The target was an HPt domain-containing protein from Flavobacteriaceae.

Target sequence: METPNLNYIKELSGGDLAFEQNILDVLKKEFPEEYSLFNKNFEKQDYNELANNVHKIKHKISILGFKKGLTLASKFEKDLKKGDTKLYKDFINILNKIHVYLVV

Starting nanobody, numbered sequentially rather than by an antibody scheme: QWQLVESGGGLVQAGGSLRLSCTASGFISDISMEGWYRQTAGNEREWVAFILVSGSTIYADSVKGRFTISRDNAKNTVYLQMNSLKPEDTAVYYCATVWSLATLKVSWGQGTPVTVSS

Co-folded model of the target and the binder:
């Protein structure tokens, strides 16, 4: 089971802790707003905006080391453009793992 | 075929300014973030500045307040505005693109030399 981590960012920076902390600070600032917007767009059934919202979030999913989760987010984005929400529960599970990781 | 083309380097006096450009040629659909590294002789590359797809920016402490990174999406171009240059900023500057793929990949430009004389 995949869990959030900064292993890719560590490899990118050669272990530079300042780079990792700067990335983490951006994620902590931006992710709560993006998650909140995701919930609002889902409630409104605005699936085109929801797909745009997922597009932005999936880059954070990638930064946080999800491999299967990135594939899922990309498929969910594509499905939403067709009004298909079958991957919603699975996507929300990823968002909740990220939420817990970023709060702690 | 995708490639990064860097420009804007050169020789400048201390206290001067330069603006580096990095233009992606071709299709760049899955980019997570873009930025610059620099390398001085005999040293490892060090990160300088990055811009995320969200537009948020991060800077190394050594350049904060002097360098500004920005992106023009219509031109597929990232800019690094370097002000108040110091001799210590002398390096080869490499633009870098980090891809959102199953494994993160970094694409590099060929490098643009910057020399800051006292």
């Amino acid at each position: 089971m995949e869990t959030p981590n900064l292993n890719y960012i560590k490899e990118l920076s050669g272990g530079d802790l300042a780079f990792e902390q700067n990335i983490l600070d951006v994620l902590k600032k931006e992710f709560p707003e993006e998650y909140s917007l995701f919930n609002k767009n889902f409630e409104k059934q605005d699936y085109n905006e929801l797909a745009n919202n997922v597009h932005k979030i999936k880059h954070k999913i990638s930064i946080l080391g999800f491999k299967k989760g990135l594939t899922l987010a990309s498929k969910f984005e594509k499905d939403l453009k067709k009004g298909d929400t079958k991957l919603y529960k699975d996507f929300i599970n990823i968002l909740n793992k990220i939420h817990v990781y970023l709060v702690v | 075929q995708w490639q990064l083309v860097e420009s804007g380097g050169g020789l400048v006096q201390a206290g001067g300014s330069l603006r580096l450009s990095c233009t992606a040629s071709g299709f760049i659909s899955d980019i997570s973030m873009e930025g610059w590294y620099r390398q001085t002789a005999g040293n490892e590359r060090e990160w300088v500045a990055f811009i995320l797809v969200s537009g948020s920016t991060i800077y190394a402490d050594s350049v904060k307040g002097r360098f500004t990174i920005s992106r023009d999406n219509a031109k597929n171009t990232v800019y690094l505005q370097m002000n108040s240059l110091k001799p210590e900023d002398t390096a080869v500057y490499y633009c870098a693109t980090v891809w959102s793929l199953a494994t993160l990949k970094v694409s590099w430009g060929q490098g643009t030399p910057v020399t800051v004389s006292s």

All structures and binding outcomes were computed from modelled interfaces, not measured.

## Step 1: I31→Q

Predicted affinity after I31→Q in CDR1 stood about level with that of the starting design, which remained the incumbent. Isoleucine had only grazed target H59, whereas glutamine lay against target H55 and hydrogen-bonded to it. Binder W47 lost its hydrogen bond to target D16, which may have offset the gain.

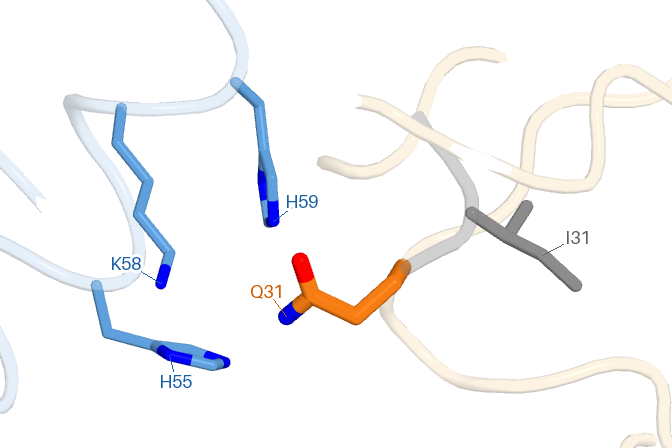
I31→Q, with the old side chain in gray, the new in orange, and target H55, K58 and H59 in blue. These views use one predicted model apiece and draw its polar contacts as dashes; the description keeps to bonds found in a majority of the models.

## Step 2: S56→M and L101→Y

Pairing S56→M in CDR2 with L101→Y in CDR3 gave a large predicted regression. Methionine kept serine's contact with target V26 but lost the hydrogen bond to target E30. Position 101 stayed peripheral, while binder S100 lost its hydrogen bond to target H59. Either substitution could have been responsible.

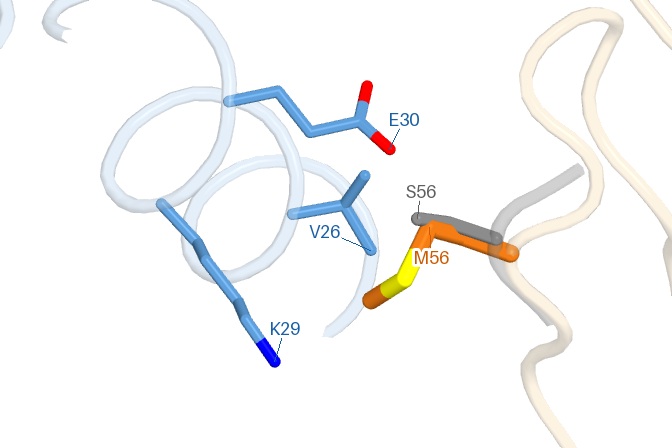
S56→M with target V26, K29 and E30.

## Step 3: V53→S and S100→I

Together, V53→S in CDR2 and S100→I in CDR3 raised predicted affinity, and both were carried forward. Position 53 stayed against target H59. Position 100 exchanged a hydrogen bond to H59 for packing against target Y8, S62 and I63, plus a backbone hydrogen bond to S62. The added nonpolar contact plausibly helped, although neither substitution was tested alone.

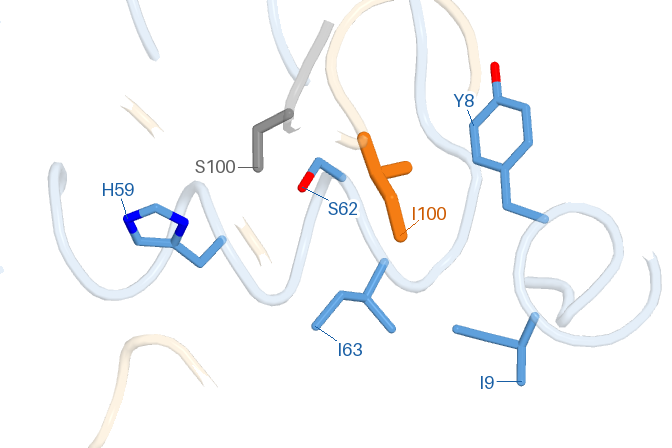
S100→I with target Y8, I9, H59, S62 and I63.

## Step 4: I58→N

Modelled affinity after I58→N in CDR2 fell far below the incumbent's. Isoleucine had rested on target F19, N22 and I23. With asparagine, the binder adopted a different pose in which this residue merely brushed target D16. A polar amide probably could not hold that largely hydrophobic helical surface.

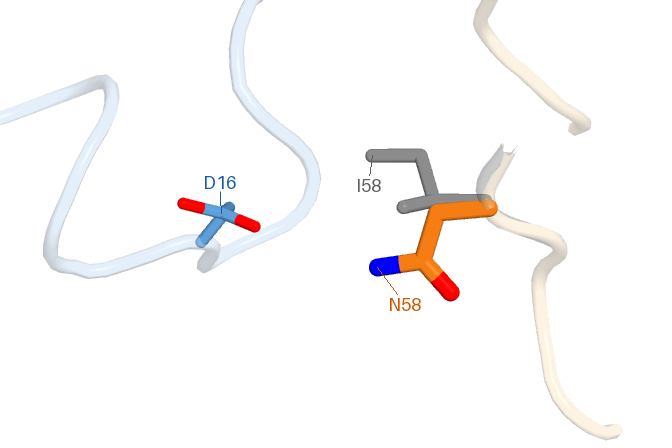
I58→N with target D16, the old binder superimposed on the new pose.

## Step 5: S54→H and L104→H

The combination of S54→H in CDR2 and L104→H in CDR3 was a large computed setback. Position 54 gave up its hydrogen bond to target E30 for one to E34 and contact with K56. Leucine 104 had covered target Y8, E11 and L12, but histidine retained only Y8. Binder M33 also lost hydrophobic contacts, so no single cause could be assigned.

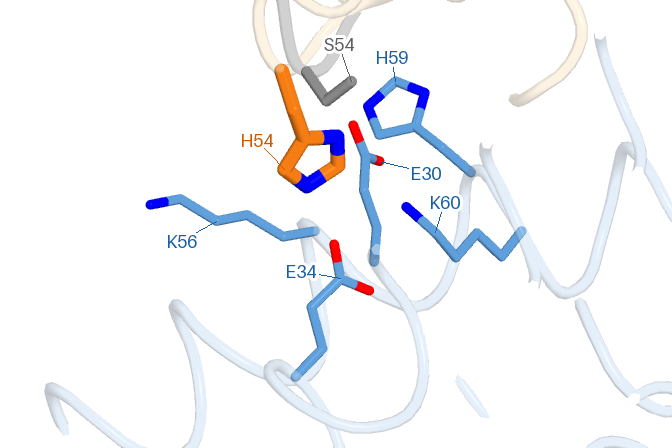
S54→H with target E30, E34, K56, H59 and K60.

## Step 6: A102→E

A102→E in CDR3 left predicted affinity essentially unchanged and was not retained. The alanine backbone had hydrogen-bonded to target Y8, while glutamate made only marginal contact with target L70. That bond appeared dispensable.

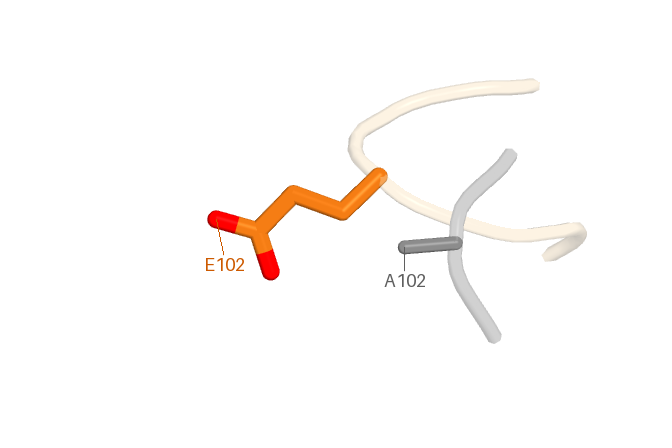
A102→E, with no target residue near enough to be drawn.

## Step 7: F50→E

Expected affinity after F50→E in CDR2 lay far below the incumbent's. Phenylalanine had packed against target F19. The variant could not be placed reliably on the target, so its contacts were unknown, but a carboxylate was probably a poor partner for the aromatic ring.

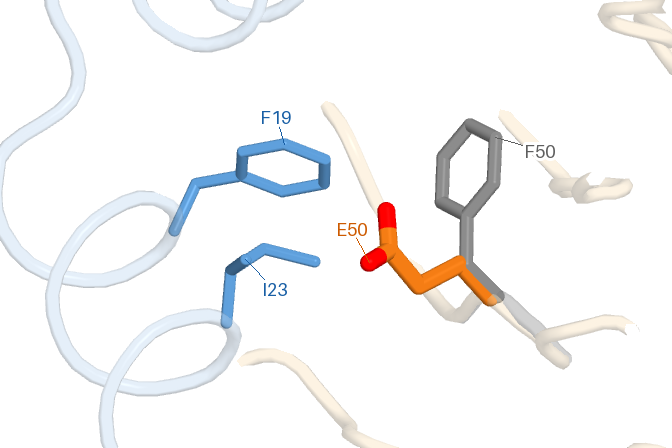
F50→E superimposed on the earlier pose, with target F19 and I23.

## Step 8: S56→L

S56→L in CDR2 produced a large predicted regression. Leucine touched target V26, K29 and E30 but could not replace serine's hydrogen bond to E30, and binder W47, L52 and S53 each lost a contact. As with methionine, extra bulk seemed a poor exchange for a small hydroxyl-bearing residue.

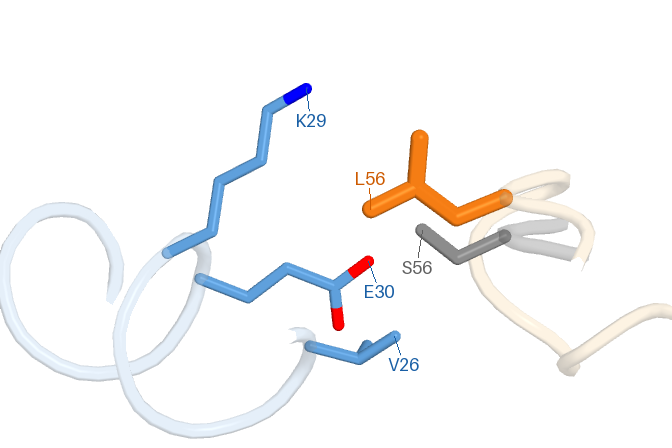
S56→L with target V26, K29 and E30.

## Step 9: I100→M

I100→M in CDR3 kept modelled affinity about the same, and isoleucine stayed. Methionine lost the contacts with target Y8 and I63 and the backbone bond to S62, lying instead along target K58, H59, S62 and L70. The position apparently accepted more than one arrangement of a hydrophobic side chain.

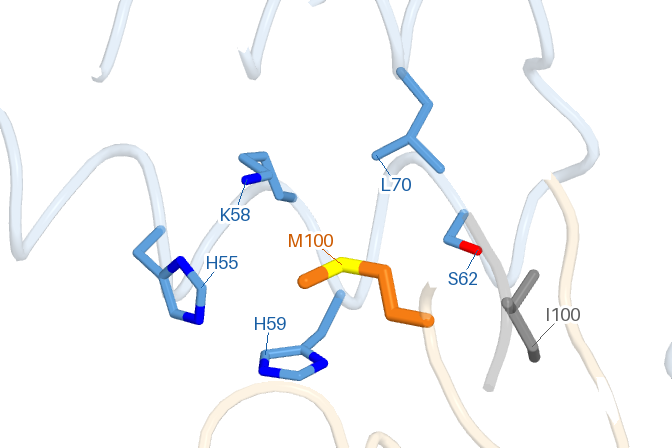
I100→M with target H55, K58, H59, S62 and L70, the old binder superimposed on the new pose.

## Step 10: F50→L and S56→D

With F50→L and S56→D, both in CDR2, predicted affinity stood far below the incumbent's. Leucine still touched target F19. Aspartate formed a salt bridge with target K29 but put a negative charge beside target E30, where serine had made a hydrogen bond. Repulsion, loss of the aromatic ring and reduced packing by binder W47 could all have contributed.

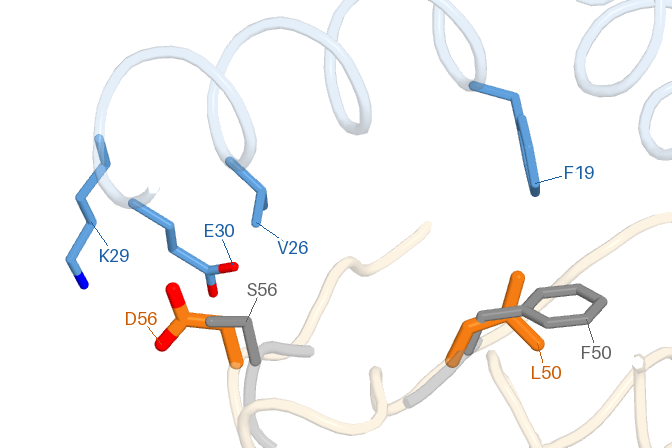
F50→L and S56→D with target F19, V26, K29 and E30.

## Step 11: S54→K and L104→K

Introducing S54→K in CDR2 with L104→K in CDR3 was a computed regression. Lysine 54 formed a salt bridge with target E33 but lacked serine's hydrogen bond to E30. Lysine 104 kept target Y8 and lost E11 and L12. These losses echoed those of the histidine pair, and again the two effects could not be separated.

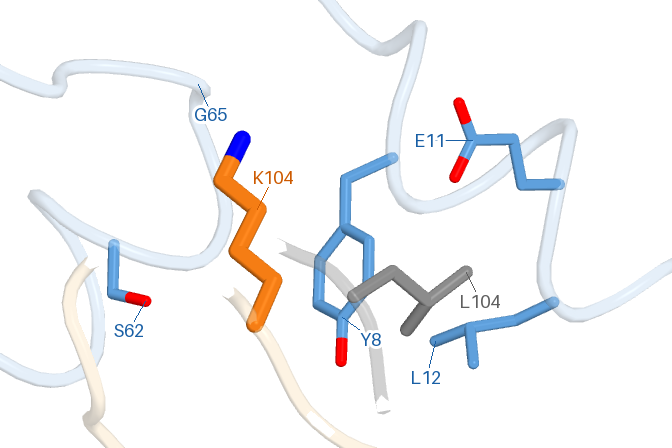
L104→K with target Y8, E11, L12, S62 and G65.

## Step 12: S32→V

S32→V in CDR1 raised predicted affinity, and the variant became the incumbent. Serine had scarcely reached target H59 and S62, whereas valine packed against H59 and I63. Nearby, binder D30 gained a salt bridge with target K58 and a hydrogen bond to H59. The branched nonpolar side chain may have seated the loop more closely on this helix.

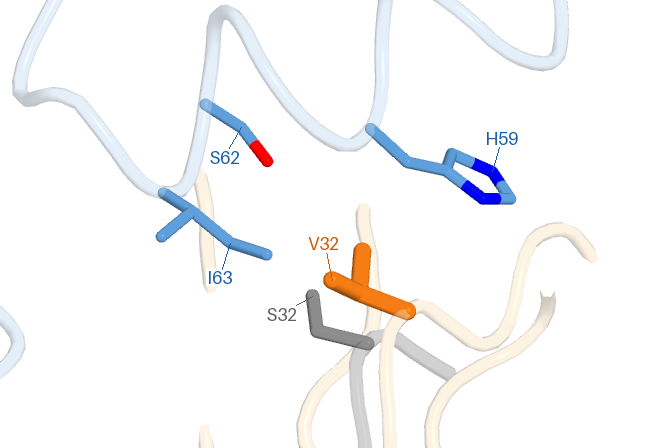
S32→V with target H59, S62 and I63.

## Step 13: L52→F and T103→E

Modelled affinity after L52→F in CDR2 and T103→E in CDR3 was about level with the new incumbent's, and neither was kept. Phenylalanine added target I23 to leucine's contact with V26, while position 103 still only skimmed target L70. Binder V98 lost its packing against target Y8 and L12.

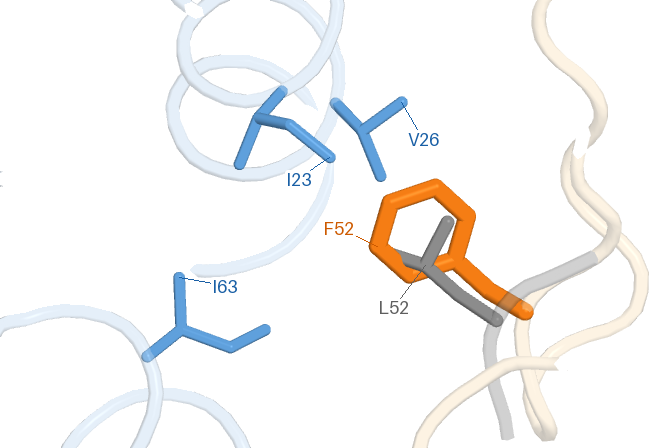
L52→F in the double variant, with target I23, V26 and I63.

## Step 14: L52→F

L52→F alone brought no clear predicted change and was not adopted. The ring again spanned target I23 and V26, and binder V98 again lost target Y8 and L12. Gains in one area seemed to be balanced by losses in another.

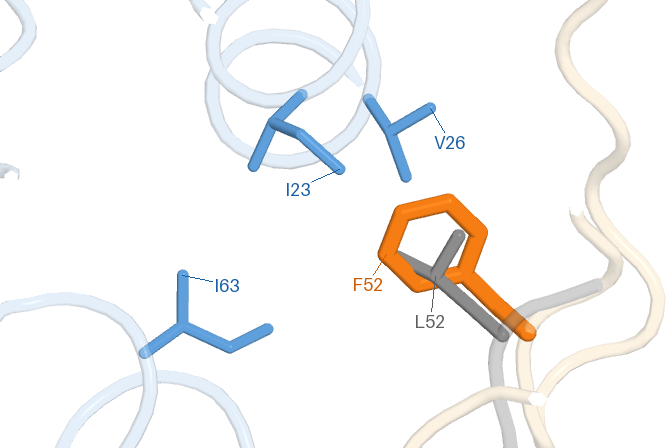
L52→F with target I23, V26 and I63.

## Step 15: V98→Y

V98→Y in CDR3 left expected affinity roughly unchanged, so valine remained. Tyrosine kept target L12 and exchanged Y8 for I9. Binder L104 gained a backbone hydrogen bond to target Y8, but framework Y37 and W47 lost their hydrogen bonds to target L12 and D16, suggesting another even trade.

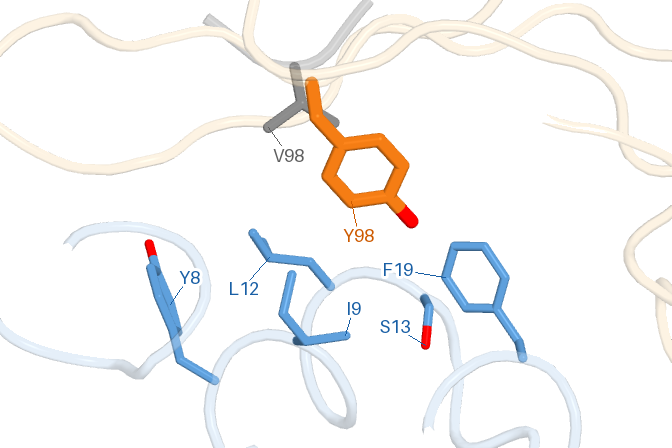
V98→Y with target Y8, I9, L12, S13 and F19.

## Step 16: S54→R

Predicted affinity after S54→R in CDR2 stood below the incumbent's. Arginine formed salt bridges with target E33 and E34, but approached the positive target K60 and lost the hydrogen bond to E30. Every replacement at position 54 had lost that bond, suggesting that it mattered more than the new charge pairs.

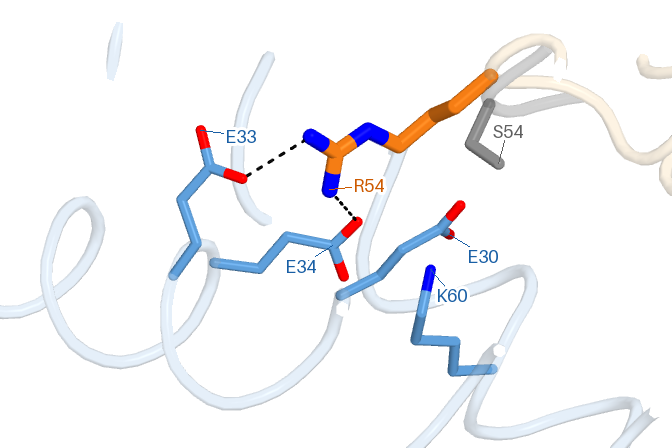
S54→R with target E30, E33, E34 and K60.

## Final design and target preferences

The best design carried S32→V, V53→S and S100→I. It was predicted to bind far better than the starting nanobody, with a confidently modelled interface.

Final sequence: QWQLVESGGGLVQAGGSLRLSCTASGFISDIVMEGWYRQTAGNEREWVAFILSSGSTIYADSVKGRFTISRDNAKNTVYLQMNSLKPEDTAVYYCATVWILATLKVSWGQGTPVTVSS

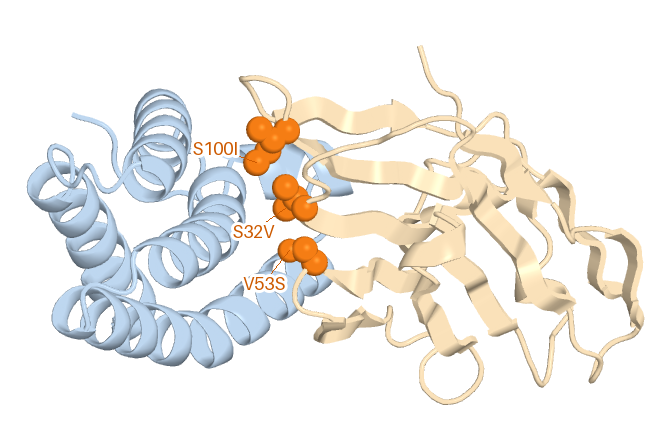
The final complex, with the target in pale blue, the binder in pale orange and the substituted side chains as orange spheres.

The predictions favored aromatic or aliphatic residues over target F19, I23 and V26, supplied by binder W47, F50, L52 and I58. Beside this patch, they favored small hydrogen-bond donors, binder S54 and S56, facing target E30. Binder Y37, V98 and L104 covered the region around target Y8 and L12.

Against target H59 and I63, valine was preferred to serine at binder position 32, with polar contacts to H59 from binder D30 and S53. Isoleucine and methionine served similarly at position 100, whose contacts varied between models and lay with target L70 in the final one.

The predictions argued against an acidic residue at binder position 50, a polar one at 58, and bulky or charged replacements at 54 and 56, even those forming salt bridges. Polar replacements at 104 were suspect but never tested alone, and larger aromatics at 52 or 98 offered no predicted gain.